# Substitutions in a nanobody against an elongation factor Tu-type domain

The target was the elongation factor Tu-type domain-containing protein from Candidatus Poseidoniales.

Target sequence: MNQIILGFSVEPNSEVKESLNQGDDSVTWIGGDIIYHIIDQFEEWKEKTKEDMDAAARENLVYPGKLLYLENHTFRNKGPAIVGMRVLGGRVHLGQRLMKLDGTPVGQVKSLRSRASEDLKEAKQGEEIAVAVMGPTVGRHIEELDEFYVDIPESHVPRLAKVELTELEKEILEDIVRLHRKDDHFWGRRHVG

Starting nanobody, numbered sequentially along the chain: EVQLVESGGGLVQPGGSLRLSCTTSTSISSFDAVGWYRQAPGKQRELVASIFNTGYLNYADSMKGRFTISRDNARNTVFLEMNNLTTEDTAVYYCNALLFEWDATTIDYWGQGTQVTVSS

Folding the sequences together gives this model.
């Protein structure tokens, strides 16, 4: 949940400054000497925060996720590969792309199915699902006990900083960003326009 | 019994187009995926395109931009529009339907195939 700190005719203390300097985007400071300006800034912050959350929902923002390919859960080797996975953290949604922990692309999720054989649009931490993925072949490209990230489009990374993520989702996002930055130091930081 | 019947194959000149149809004896929405494979002489059967019950599509890389898969659920029919055909597209084209359950191996149903020949 986003937090805001309002300061009238004061400076942020050392704890607030440290949080802001460390790039904790969940904390916003608004301060000033004229109370109506603080009120206006707070109302603008509320409006913009709501707009950002609405935009994320409309854009089908890709959230971080980490999955484990379960032992003895290979239902089809290819065309598509259909395997059982557990969501270790975050979430996975239909149509998202998976990659290995080393960043190797795996393929797009074409179907998610619960243990009760119900079609799902999304699975969250702790859930076990059958995942249909086009592209990989079991035993060649993926193997039991492999772990995967949900591959996040670069343009979504700045927008994820503006939505509420759990601590585990933040950790997974940081891992994904770090992985991509091995090859592109500015991945996820680029200013557009 | 599940039956898949292909039609629309034939002889076409290079650069030409064909539309293949596959009609299923049961509702196509009851399958997890329906699609097209092809097998050229002396080669292994390969995926051309699939449409999943989730609405997501898949195309083999070599077919992207030239082939379009679509479905008409009311008529239990899946189509493959093939454009800008070359002699390398000459093959028998098979309709396939995929069905799976959690904790079970998948079941593939196959049609008898329809011949597509691209020749001057």
């Amino acid at each position: 949940m986003n937090q805001i700190i309002l300061g009238f005719s004061v400076e942020p203390n050392s704890e607030v400054k440290e949080s802001l300097n460390q790039g904790d985007d969940s904390v916003t400071w608004i301060g000033g000497d004229i109370i109506y300006h603080i009120i206006d800034q707070f109302e603008e912050w509320k409006e913009k925060t709501k707009e950002d959350m609405d935009a994320a929902a409309r854009e089908n923002l890709v959230y971080p996720g980490k999955l484990l390919y379960l032992e003895n859960h290979t239902f089809r080797n290819k065309g598509p590969a259909i395997v059982g996975m557990r969501v270790l953290g975050g979430r996975v949604h239909l149509g998202q792309r998976l990659m290995k922990l080393d960043g190797t692309p795996v393929g797009q999720v074409k179907s998610l199915r619960s243990r009760a054989s119900e079609d799902l649009k999304e699975a969250k931490q702790g859930e076990e699902i059958a995942v249909a993925v086009m592209g990989p072949t079991v035993g060649r490209h993926i193997e039991e006990l492999d772990e995967f990230y949900v591959d996040i489009p670069e343009s979504h990374v700045p927008r994820l900083a503006k939505v509420e993520l759990t601590e585990l989702e933040k950790e997974i996002l940081e891992d994904i960003v770090r992985l991509h930055r091995k090859d592109d130091h500015f991945w996820g930081r680029r200013h557009v326009g | 019994e599940v039956q898949l019947v292909e039609s629309g194959g034939g002889l076409v000149q290079p650069g030409g187009s064909l539309r293949l149809s596959c009609t299923t004896s049961t509702s196509i929405s009851s399958f997890d995926a329906v699609g097209w494979y092809r097998q050229a002489p002396g080669k292994q059967r390969e995926l051309v395109a699939s449409i999943f019950n989730t609405g997501y599509l898949n195309y083999a890389d070599s077919m992207k931009g030239r082939f379009t898969i679509s479905r008409d659920n009311a008529r239990n029919t899946v189509f493959l529009e093939m454009n800008n055909l070359t002699t390398e597209d000459t093959a028998v084209y098979y309709c396939n339907a995929l069905l799976f359950e959690w904790d079970a191996t998948t079941i593939d149903y196959w049609g008898q195939g329809t011949q597509v020949t691209v020749s001057s």

All structures and effects on binding described here were computed, and none has been tested by experiment.

## CDR1 and CDR2 near target R113 and D119

The first variant, N53W, replaced a CDR2 asparagine that hydrogen-bonded to target D119. It was predicted to bind far worse than the starting design and was dropped. No reliable pose emerged, but tryptophan may simply have been too bulky for this polar spot.

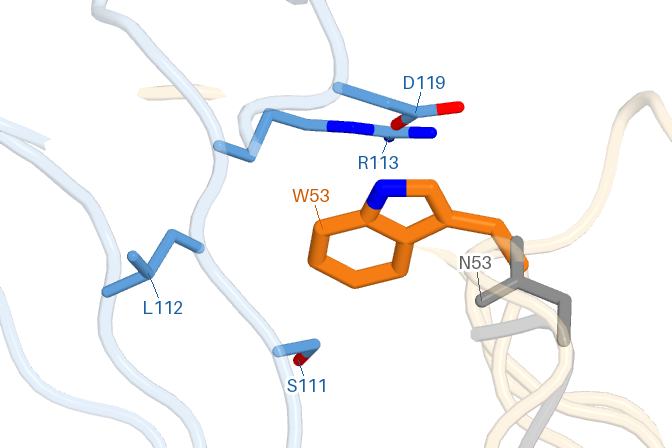
N53W near target S111, R113 and D119, with the old side chain in gray, the new one in orange and target residues in blue. Only one of the repeated predictions is pictured each time, with dashes for its possible hydrogen bonds; the discussion ignores those that don't recur across predictions.

In CDR1, D32Y replaced an aspartate that formed a salt bridge with target R113 but also sat near the negative charge of target D119. The substitution improved predicted binding, and this variant became the parent, the design on which further changes were made. The tyrosine lay against target I82, S111 and R113 and hydrogen-bonded to S111. Elsewhere, binder Y37 and F52 gained contacts, while binder T54 lost some. Added packing and relief from repulsion may have outweighed the lost salt bridge, at least in this background.

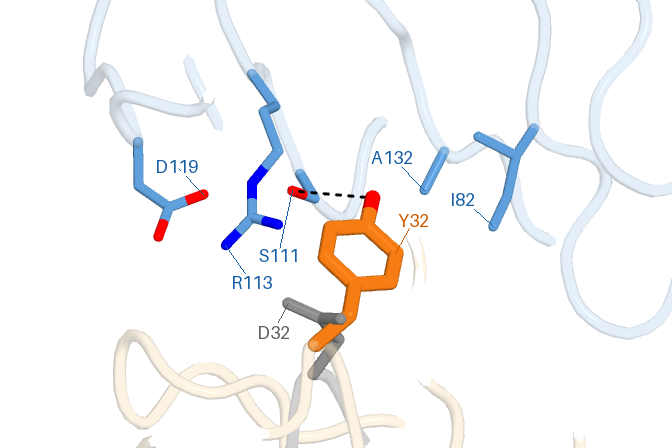
D32Y among target I82, S111, R113, D119 and A132.

Y32R exchanged that tyrosine, with its packing and its hydrogen bond to target S111, for arginine. With Y32R in place, the modelled binder fell far short of the parent. Its placement was uncertain, though a positive charge beside target R113 was a plausible cause.

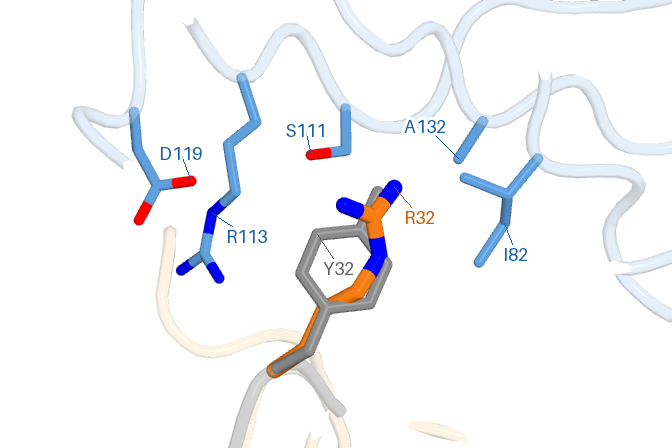
Y32R laid onto the parent's pose, near target I82, S111, R113 and D119.

## CDR2 along target L94 and K110

Y56L replaced a tyrosine that rested on target L94, G95 and K110. Interaction with the target was predicted to be favored, and D32Y+Y56L became the parent. The leucine touched only K110, but binder T54 regained its contact with target L94 and its hydrogen bond to the K110 backbone. Binder F52 traded target S111 and A132 for M134, and binder Y37 lost a hydrogen bond to target R76. The smaller side chain may have helped by letting its neighbors settle against the target.

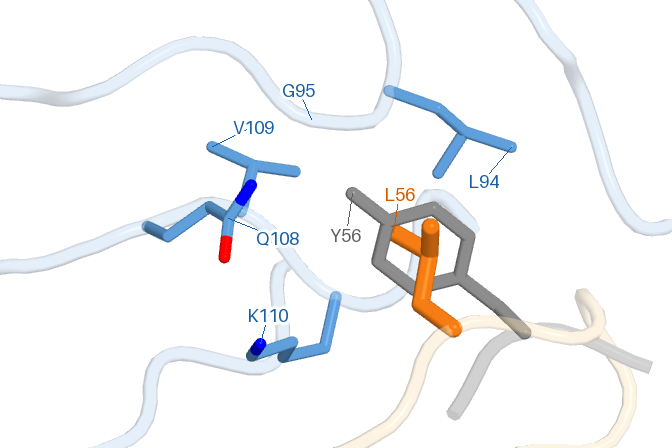
Y56L beside target L94, G95 and K110.

T54P changed the threonine that lay against target L94 and S111 and bonded to the K110 backbone. Predicted binding was impaired, so the threonine stayed. Proline only grazed target D119, and several contacts elsewhere rearranged. It has no hydroxyl to offer the target backbone, and its ring may also have constrained the loop.

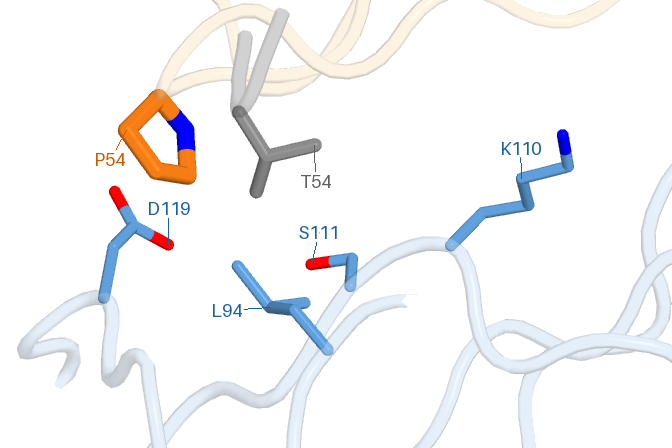
T54P near target L94, K110, S111 and D119.

## CDR3 against target H73 and F75

W102N replaced a tryptophan that touched target H73, F75, S114, R115, I129 and A130 and hydrogen-bonded to the backbone of R113 and S114. The variant was predicted to bind far worse and was set aside. The nanobody adopted a different pose, with the asparagine just brushing target R76, G79 and P80. This suggested that the large ring had anchored CDR3.

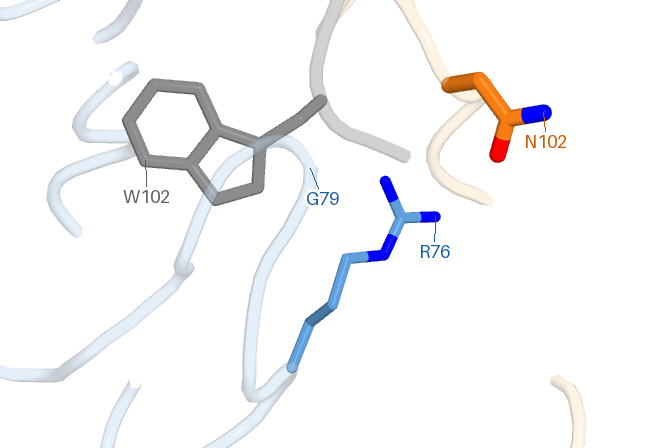
W102N near target R76 and G79, with the parent laid onto the variant's pose.

## CDR2 around target K110 and M134

N58D put a negative charge on a position that contacted target K110 and M134. It did essentially nothing to predicted binding, and the parent kept N58. The aspartate retained those contacts and added a salt bridge to K110. The cost of drawing charged groups away from water may have cancelled their attraction.

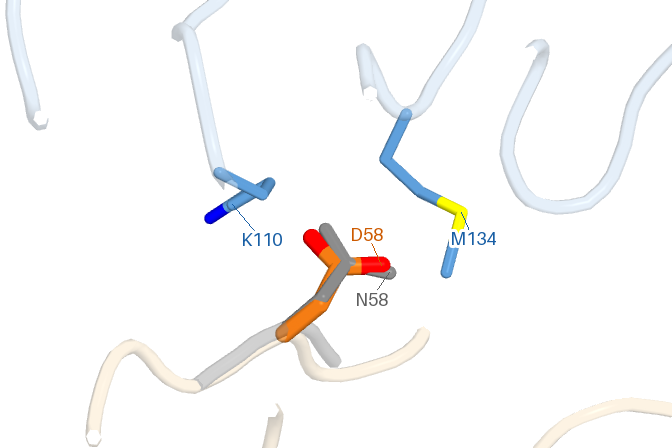
N58D beside target K110 and M134.

T54I returned to the threonine that met target L94, S111 and the K110 backbone. With isoleucine there, the binder was predicted to underperform the parent by a wide margin, and it could not be placed with confidence. Isoleucine is branched like threonine but is larger and, like proline, lacks a hydroxyl. Both substitutions therefore pointed to a need for a small hydrogen-bonding side chain.

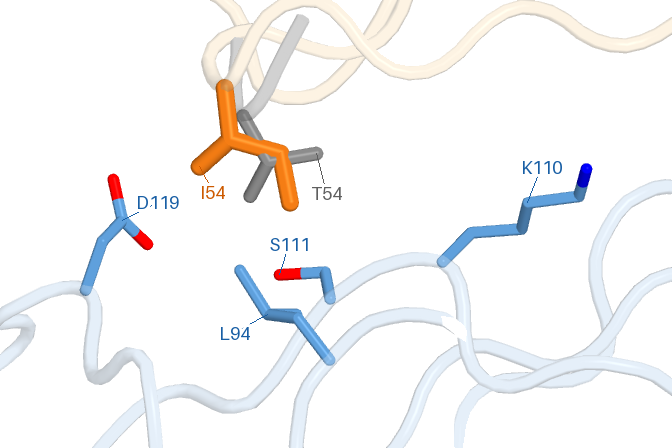
T54I laid onto the parent's pose, near target L94, K110 and S111.

F52Y added a hydroxyl to the ring that sat against target P80, K110 and M134. The modelled interaction was strongly disfavored. There was no dependable structure to inspect, but the hydroxyl may have lacked either room or a hydrogen-bonding partner.

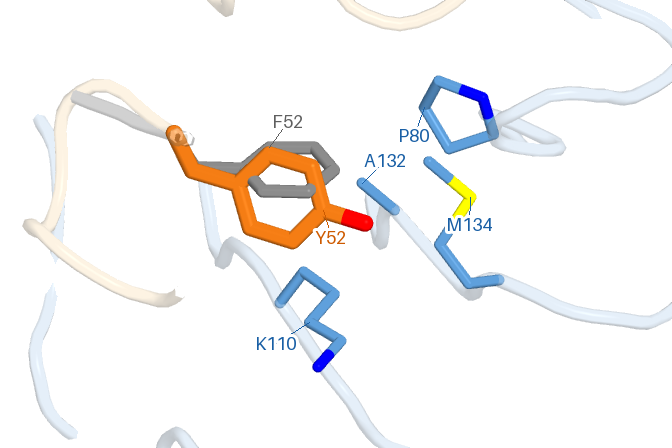
F52Y laid onto the parent's pose, among target P80, K110, A132 and M134.

F52R replaced the same ring, on target P80, K110 and M134, with a flexible, positively charged side chain. Predicted binding was severely impaired, and the pose was unresolved. Arginine probably sacrificed nonpolar packing while bringing a like charge toward K110. Together with F52Y, this suggested that the patch tolerated polar groups poorly.

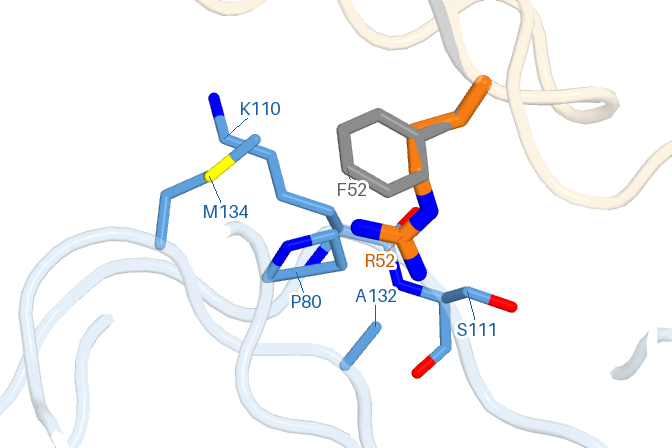
F52R laid onto the parent's pose, among target P80, K110, S111 and M134.

S50D changed a serine that made only glancing contact with target M134. The variant was predicted to bind far worse and was discarded. The aspartate scarcely reached target G79 and P80, and binder F52 lost its contact with M134. These small shifts did not explain so large a drop, although burying an unpaired charge could have contributed.

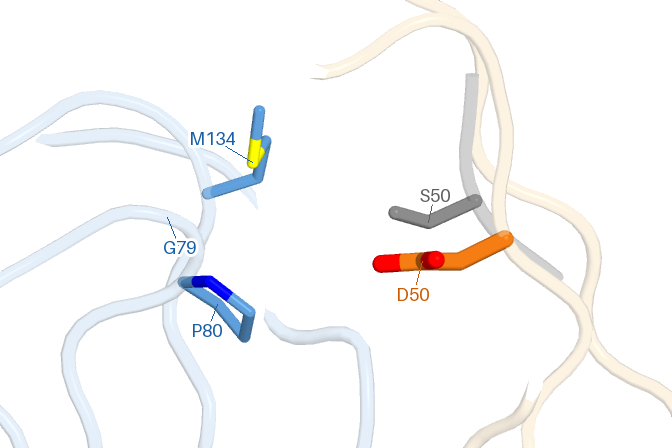
S50D near target G79, P80 and M134.

## CDR3 from target R76 to R115

D108Y replaced the aspartate that formed a salt bridge with target R76. Relative to the parent, it sharply reduced predicted binding and left no trustworthy pose. Tyrosine is neutral and much larger, so lost charge pairing, crowding or both may have been responsible.

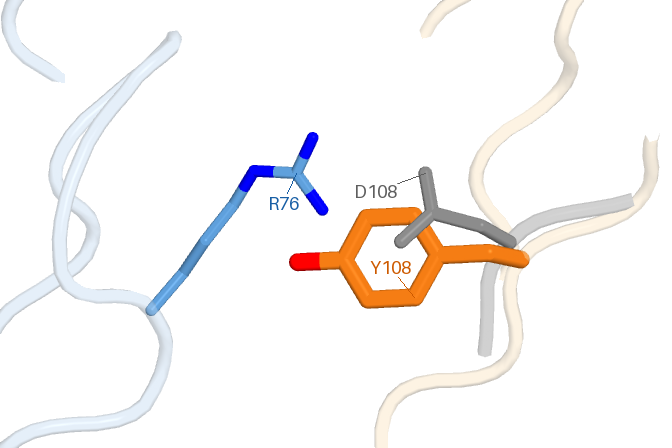
D108Y laid onto the parent's pose, beside target R76.

W102Q put glutamine in place of the tryptophan lying among target H73, F75, R115 and their neighbors. With this substitution, the modelled binder trailed far behind the parent, and its position was uncertain. Glutamine reaches farther than asparagine, but apparently neither amide could stand in for a broad aromatic surface.

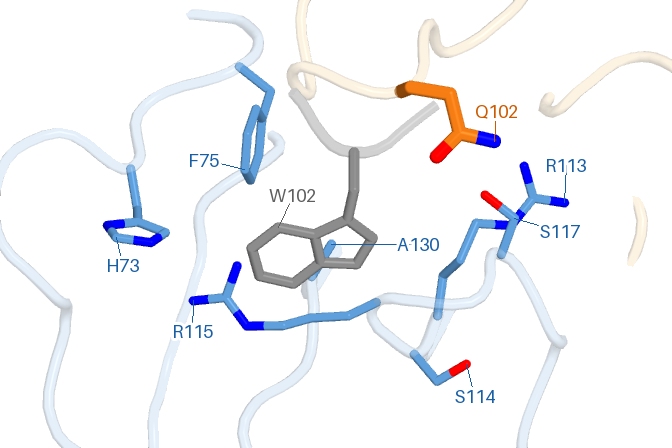
W102Q laid onto the parent's pose, among target H73, F75, R113, S114, R115 and A130.

## The loops surrounding target R113

N53D turned the asparagine that hydrogen-bonded to target D119 into an acid of similar size. Interaction was predicted to be disfavored, and N53 stayed. The aspartate formed a salt bridge with target R113 but sat close to the like charge of D119. Repulsion and the loss of a hydrogen-bond donor probably cost more than the new pairing returned.

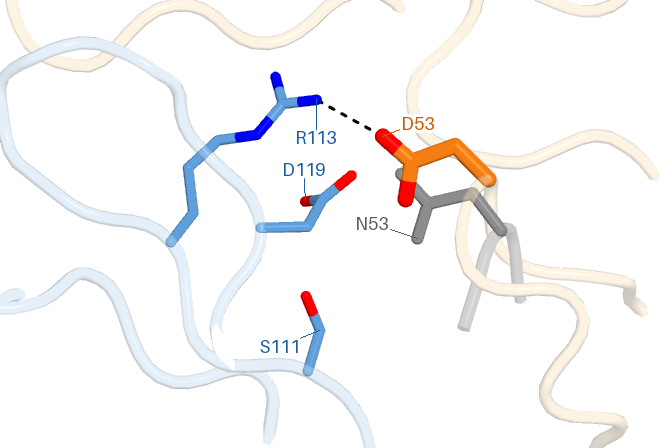
N53D near target S111, R113 and D119.

Y32D restored the starting residue, removing a tyrosine that by then touched target I82, S111, R113 and A132 and hydrogen-bonded to S111. Predicted binding was roughly preserved, and the parent kept Y32. The aspartate again paired with target R113 while sitting near D119. Binder T106 gained contacts with target R76, while binder F100 and W102 lost some packing. The tyrosine's earlier advantage was thus not evident with L56 present, suggesting that its value depended on the surrounding residues.

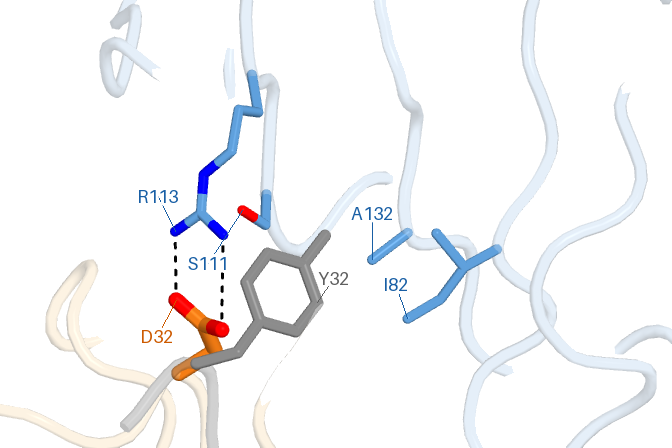
Y32D among target I82, S111, R113 and A132.

In CDR3, F100N replaced a phenylalanine whose ring contacted target F75, I82, R113 and A130 and whose backbone hydrogen-bonded to R113. The variant was predicted to bind far worse and was not kept. No convincing pose was found. A small polar side chain was probably unable to cover this largely hydrophobic patch.

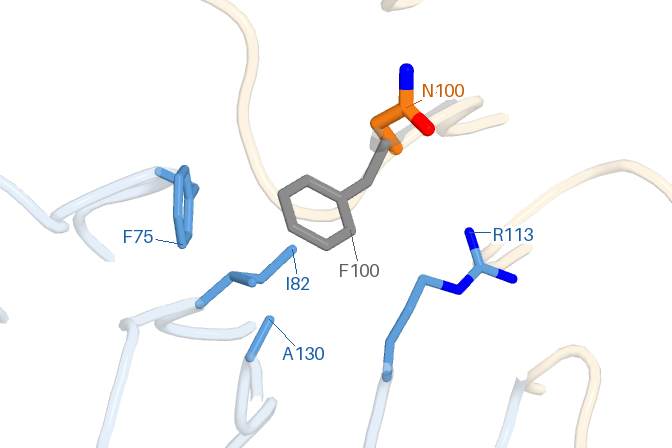
F100N laid onto the parent's pose, among target F75, I82, R113 and A130.

## The interface as a whole

The best design was D32Y+Y56L. It was predicted to bind far better than the starting nanobody, and its interface was modelled with confidence.

Final sequence: EVQLVESGGGLVQPGGSLRLSCTTSTSISSFYAVGWYRQAPGKQRELVASIFNTGLLNYADSMKGRFTISRDNARNTVFLEMNNLTTEDTAVYYCNALLFEWDATTIDYWGQGTQVTVSS

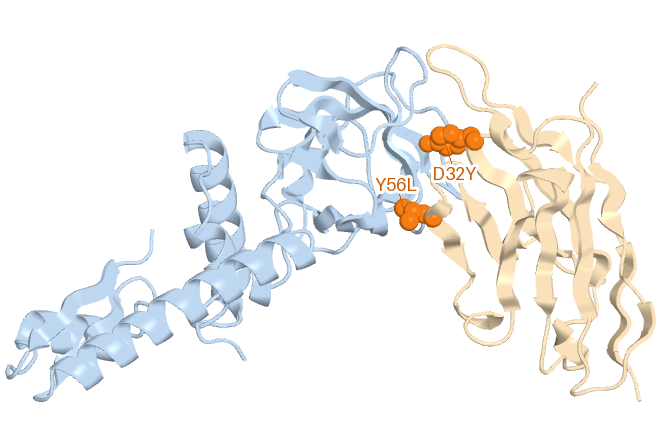
The final complex, with the target in pale blue, the binder in pale orange and the side chains from D32Y+Y56L as orange spheres.

The predictions favored an interface built on aromatic binder residues: F52 against target P80, K110 and M134, F100 against target F75, I82 and A130, and W102 among target H73, F75 and R115. Every replacement tried at these positions was more polar, and each was predicted to be very costly.

Around those rings, the predictions favored short polar binder side chains matched to specific partners: N53 to target D119, T54 to the target K110 backbone, and D108 to target R76. Leucine was preferred to tyrosine at binder position 56. Position 32 accepted tyrosine or, with L56 present, aspartate about equally well.

The binder changes to avoid, by these predictions, were arginine at 32, an acid at 50 or 53, great bulk at 53, and loss of the hydroxyl at 54 or the acid at 108. A new salt bridge alone was not enough, since neither N53D nor N58D improved predicted binding.